# A nanobody against a sulfurtransferase, side chain by side chain

A tryptophan sits on a loop between helices rich in glutamate and aspartate. This is the target site, on a sulfurtransferase from a Gammaproteobacteria bacterium, and the binder is a nanobody. All structures and binding effects here are computed, not measured.

Target: MALQLDKNGYLNDLEDWDEDAARQLAQLESIQLTEEHWELIELVRRYHMEFDHVPAMRPLVKWVKKIAGPGKGNSIYLHKLFPVSPARQLARISGLPKPTKCL

Starting nanobody: QVQLQESGGGLVQAGGSLRLSCAASGSTFSIKWMGWYRQAPGKEREQVAGISVGGARRYADSVKGRFTISRDNDTVYLQMNSLKPEDTAVYYCAASPRPRALSVGDIDYWGQGTQVTVSS

Co-folded model of the target and the binder:
């Protein structure tokens, strides 16, 4: 099943996202999703549902720290799971808009 | 202590549609995943679809494109289109405090089941 992506590699329609879409997007980022990744995907999607925007790195760290604790809510843990750019990679894989649109 | 009540089952001709509902009550703050399993006579109970509080949806391969799961607070819905005789089963609502319920063993709460029968 082929994903419909924009020129920046994000889903055109966020309502098309499911677990299979997430795995395909992760492959494009050279990431194999583990349960630790799925935990962060759940958290960032909850953030988006509550605040109606995608967190940049600093708010993302604070959100993960608040929900999952300081052992996971830190830059080292996030970069272990999303090595290139955690806020960007997580947003893309989670089927959310590109993070540069903070309002 | 969570109670699940299914509704919407019944008899339908092949190609038809049904919409199942499951209302959760009780200590529902702990629920992080809700979904549907089904069991045909002589077969093992299998996951049909699930949805997390974060909106992550999963479907069995046999129902992709035909079934849609959705959630409104503590109520989950399964819209079943293009029904086939193979979809005949008792459908059970399921809930878990884990945001990813991958198997029957991850399910903490079950409904009583609702019969779906698809005639050819």
């Amino acid at each position: 099943m082929a994903l419909q992506l924009d020129k920046n590699g994000y889903l055109n329609d966020l309502e098309d996202w499911d677990e299979d879409a997430a795995r395909q997007l992760a492959q494009l980022e050279s990431i194999q999703l583990t349960e630790e990744h799925w935990e962060l995907i759940e958290l960032v999607r909850r953030y988006h549902m509550e605040f109606d925007h995608v967190p940049a790195m600093r708010p993302l760290v604070k959100w993960v720290k608040k929900i999952a604790g300081p052992g996971k809510g830190n830059s080292i843990y996030l970069h272990k799971l999303f090595p290139v750019s955690p806020a960007r990679q997580l947003a893309r894989i989670s089927g959310l808009p590109k993070p540069t649109k903070c309002l | 202590q969570v109670q699940l009540q299914e509704s919407g089952g019944g008899l339908v001709q092949a190609g038809g549609s049904l919409r199942l509902s499951c209302a959760a009550s009780g200590s529902t703050f702990s629920i992080k995943w809700m979904g549907w399993y089904r069991q045909a006579p002589g077969k093992e109970r299998e996951q049909v679809a699930g949805i997390s509080v974060g909106g992550a949806r999963r479907y069995a391969d046999s129902v992709k494109g035909r079934f849609t799961i959705s959630r409104d607070n503590d109520t989950v819905y399964l819209q079943m289109n293009s029904l086939k005789p193979e979809d005949t089963a008792v459908y059970y609502c399921a809930a878990s405090p884990r945001p990813r319920a991958l198997s029957v063993g991850d399910i903490d709460y079950w409904g009583q089941g609702t019969q779906v029968t698809v005639s050819s």

Numbering runs sequentially along each chain, without an antibody scheme. Below, residues numbered under 50, including that tryptophan, W17, are the target's; the rest are the binder's. Each mutant is made from the working design, the best so far.

## CDR3 and the target's glutamates

What does R100→F do to an arginine that forms salt bridges with E19 and E35 and rests against W38? It gives a poorer predicted binder and is dropped. The model cannot place the mutant reliably, but the lost charge pairing is a likely cause.

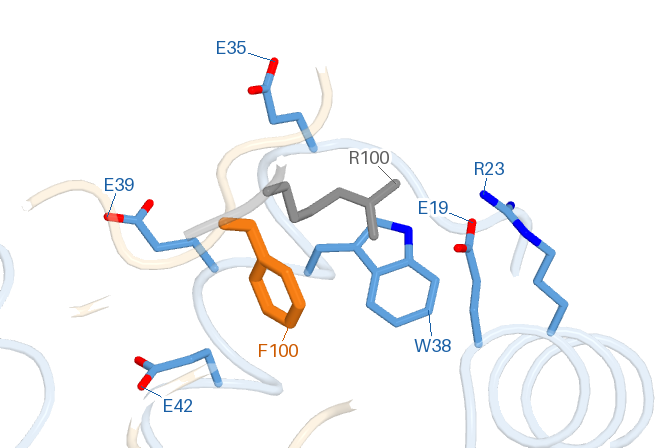
R100→F, with the old side chain gray, the new one orange, and target residues including E19, E35 and W38 blue. Throughout, dashed lines are the polar contacts of just the one model drawn; the description keeps to bonds found in a majority of the models.

Next door, P99 leans on E42, so how does P99→G fare? It is computed to be unfavorable, and proline stays. No dependable structure emerges; glycine may loosen the loop that presents R100.

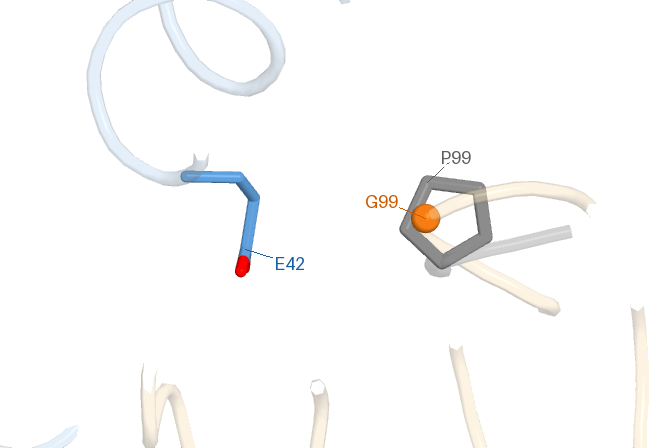
P99→G beside target E42.

## CDR2 along the helix

The backbone of G54 hydrogen-bonds to E42 and R45. What comes of adding a methyl group with G54→A? This mutant is more likely to bind, by the model, and becomes the working design. Alanine keeps those bonds and packs against both residues, probably filling spare room. R57 also gains a hydrogen bond to W17's backbone.

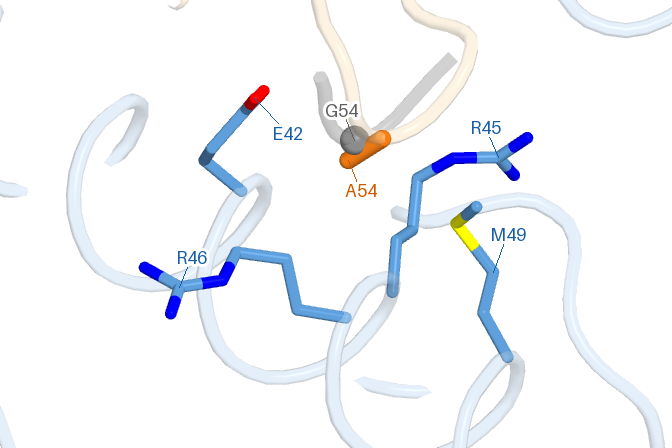
G54→A near target E42 and R45.

How about G55→Y with L102→G, where the glycine skims W17 and R45 and the leucine grazes E35? The pair makes a far poorer predicted binder and is discarded. With no trustworthy structure, crowding by tyrosine is only a guess, and either substitution could be responsible.

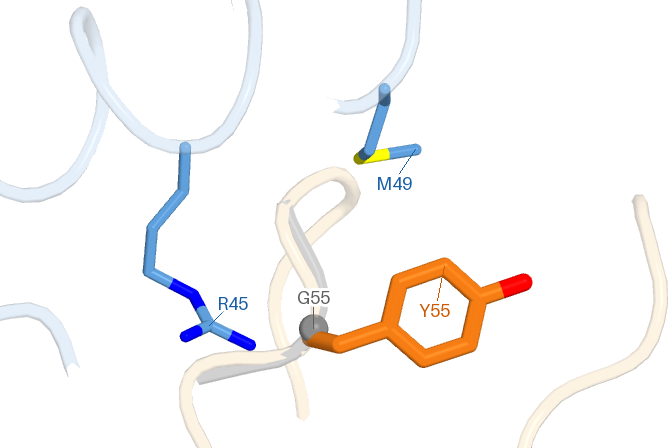
G55→Y near target R45 and M49.

V53 brushes E42 and M49, while R58 forms a salt bridge with E19. What follows from V53→R and R58→N? Binding becomes much less likely, by the model, so neither is kept. The placement is uncertain, but asparagine gives up the bridging charge, and R53 may be repelled by the target's R46.

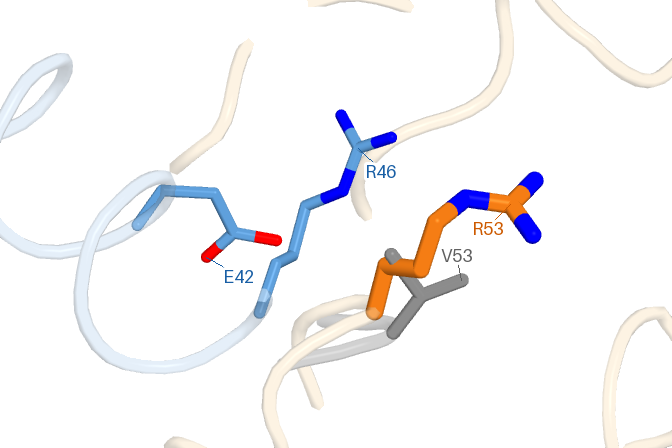
V53→R near target E42 and R46.

## Around the target's tryptophans

A56 touches W17, and Y59 has no consistent partner. What happens with A56→I and Y59→R? Together they are computed to be favorable, and both carry forward. I56 packs among W17, E19, W38 and E42, and R59 forms a salt bridge with D18, although A54 loses its hydrogen bond to E42 and its packing on R45. Burying more hydrophobic surface plausibly helps, but this mutant cannot divide the credit.

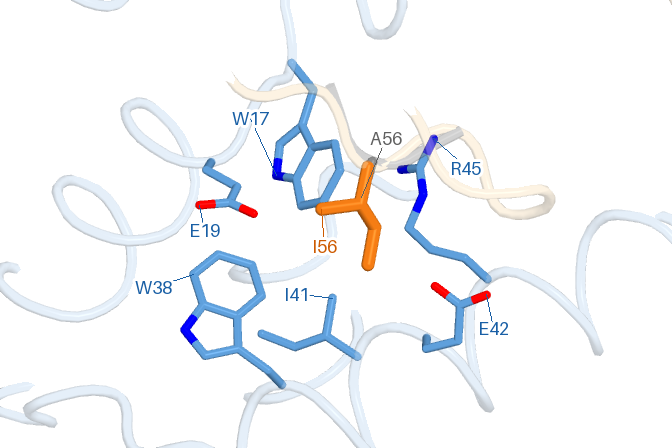
A56→I among target W17, E19, W38 and E42.

A54 now rests on E42 and hydrogen-bonds to R45, so what does reverting with A54→G do? The result is a better predicted binder and the new working design. The backbone bond to E42 returns and R57 packs against D18, while P99 comes off E42. The preference at 54 seems to depend on its neighbors: with I56 and R59 present, the methyl may no longer fit comfortably.

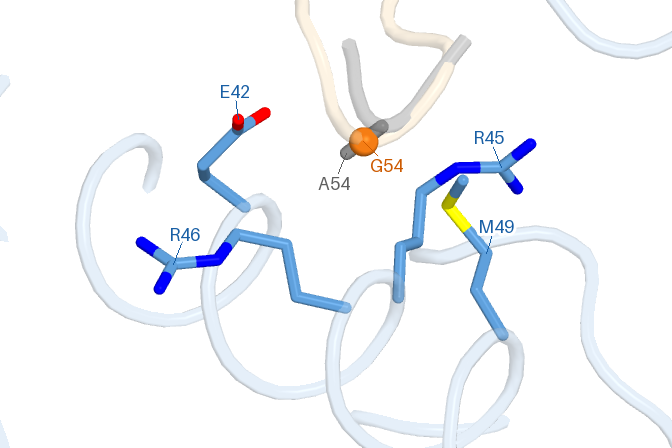
A54→G near target E42 and R45.

By now I56 also reaches I41. How does the larger ring system of I56→W fare in this cluster? It is computed to be strongly unfavorable, leaving isoleucine in place. The model settles on no clear arrangement; tryptophan is probably too bulky for the space.

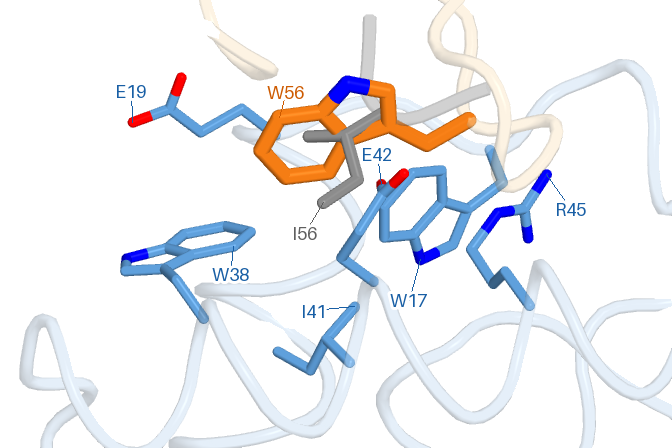
I56→W among target W17, W38 and I41.

## The rim of the site

V53 lies lightly against E42 and M49, as L102 does against E35. What do V53→H and L102→R bring? The mutant is more likely to bind, by the model, and both substitutions join the working design. The contacts do not explain why: H53 only grazes E42, R46 and M49, and R102 sits near the similarly charged R23.

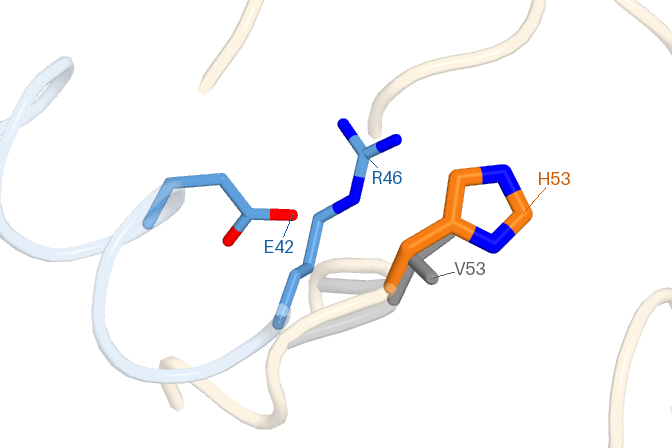
V53→H near target E42 and R46.

At this stage R59 makes only glancing contact with D18. Does R59→Y matter? Predicted binding is essentially unchanged, so arginine stays. Tyrosine packs against D18, apparently an even trade, which suggests that I56 drove the earlier joint gain.

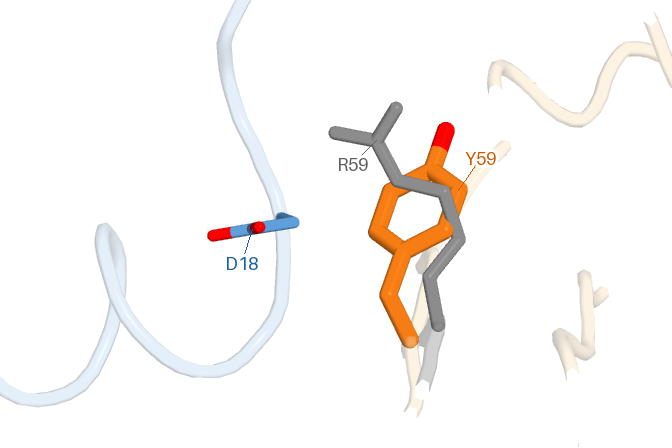
R59→Y beside target D18.

## The side chains around E19

I56 nestles against the tryptophans, and R100 bridges to E19 and E35. What is the effect of I56→P with R100→Y? A much poorer predicted binder results and is set aside. Proline merely skims W17 and R45, and R57 loses its hydrogen bonds to the backbones of E15 and W17. Tyrosine hydrogen-bonds to E35 and touches W38 but cannot form salt bridges. Lost packing and lost charge may both contribute.

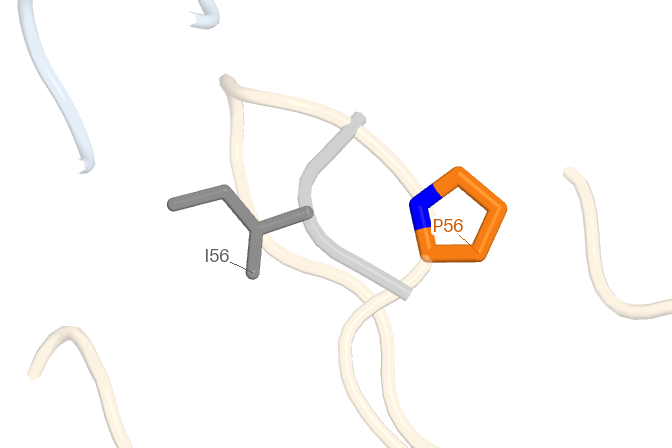
I56→P, with the old binder laid onto the new pose and no target residue near enough to draw.

What about R58→K and R59→H, given that R58 pairs with E19 and R59 hardly reaches D18? The model finds binding about as likely as before, and the working design stands. K58 still packs against E19 but bridges to D20, H59 has no steady partner, and R102 picks up a bridge to E19. The charges appear to compensate by trading partners.

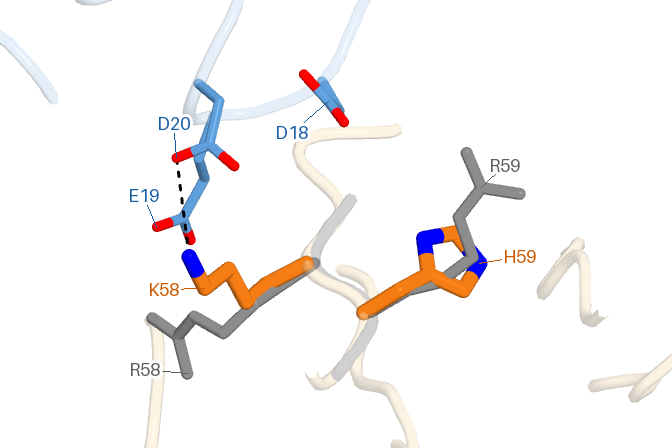
R58→K and R59→H near target D18, E19 and D20.

Both R58 and R100 pair with E19, and R100 with E35 too. Where do R58→G and R100→K lead? They are computed to be highly unfavorable and are not adopted. Glycine scarcely meets E19, and lysine keeps the W38 packing without the salt bridges. Losing the bridges at both positions probably explains the drop.

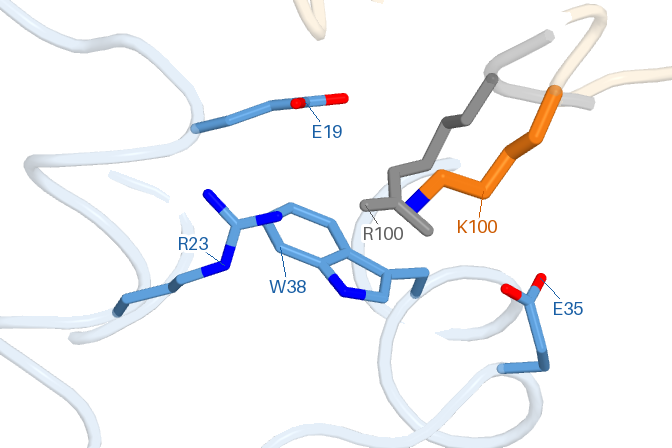
R100→K near target E19, E35 and W38.

## The CDR2 turn

With the G54 backbone bonded to E42 and R45, how does G54→T play out? This mutant is far less likely to bind, by the model, so glycine remains. Threonine hydrogen-bonds to both residues and packs as far along as R46 and M49, yet S52 loses its bond to E42 and I56 leaves I41. The branched side chain seems to gain contacts by displacing its neighbors.

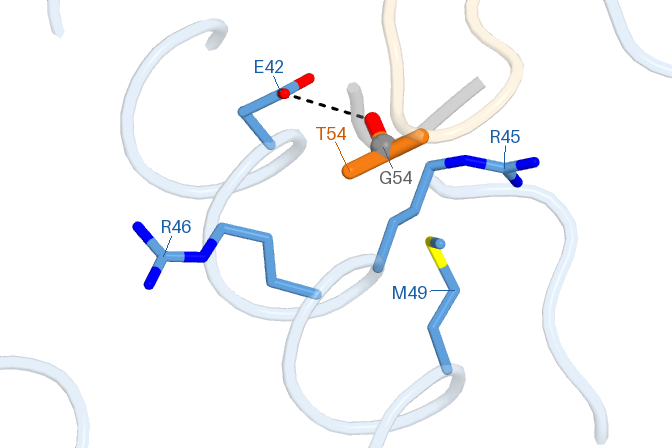
G54→T near target E42, R45, R46 and M49.

## The binder's arginines

What if the bridges from R58 to E19, and from R100 to E19 and E35, meet R58→D and R100→K? The pair yields a far poorer predicted binder and goes no further. There is no reliable structure to inspect, but aspartate would be expected to repel E19.

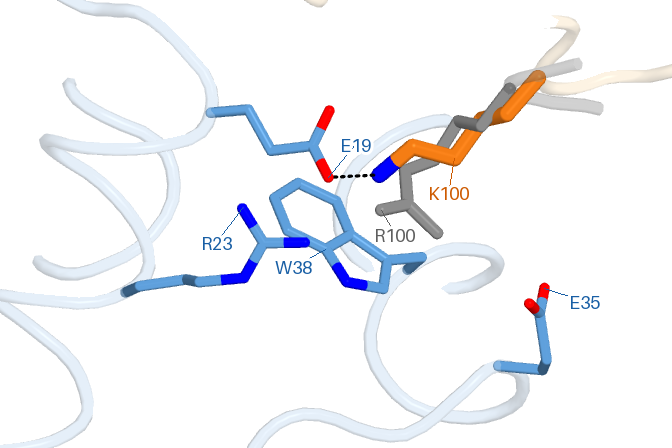
R100→K near target E19, R23, E35 and W38.

R57 hydrogen-bonds to the backbones of E15, W17 and E19, while R100 holds its glutamates. What do R57→E and R100→P do? Their computed effect is very unfavorable, and both arginines stay. The complex cannot be modelled with confidence. Removing positive charge beside an acidic surface is a plausible cause, and proline may also distort CDR3.

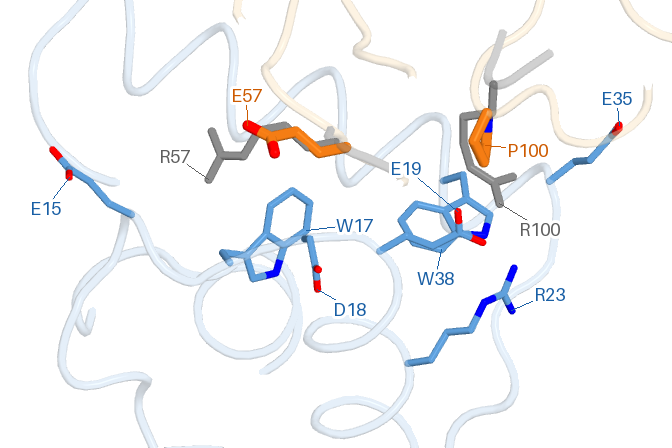
R57→E and R100→P near target E15, W17, E19 and E35.

## The whole interface

The best design carries V53→H, A56→I, Y59→R and L102→R. It is a far better predicted binder than the start, with a confidently modelled interface.

Final nanobody: QVQLQESGGGLVQAGGSLRLSCAASGSTFSIKWMGWYRQAPGKEREQVAGISHGGIRRRADSVKGRFTISRDNDTVYLQMNSLKPEDTAVYYCAASPRPRARSVGDIDYWGQGTQVTVSS

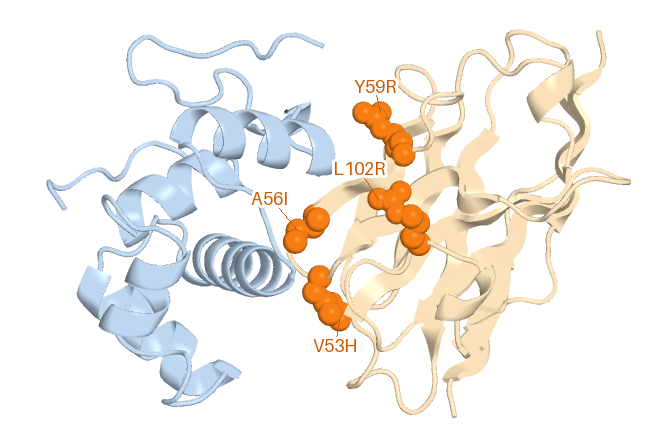
The final complex, with the target pale blue, the binder pale orange, and side chains that differ from the start as orange spheres.

The predictions favor a medium-sized hydrophobic side chain, isoleucine, at binder position 56, set against the target's W17, W38 and I41. Beside it, S52 and the backbone of G54 hydrogen-bond to the helix, and R57 to the target's backbone. Positive charges surround this core: arginine at 100 for E19 and E35, arginine or lysine at 58 for E19 or D20, and the unvaried framework K64 for D20. Position 59 is tolerant, while H53 and R102 are supported only as a pair.

The same predictions argue against tryptophan at 56, threonine at 54 and glycine at 99. Every mutant that replaces R100 or removes the positive charge at 58 is also a poorer predicted binder, though most carry a second substitution that may share the blame.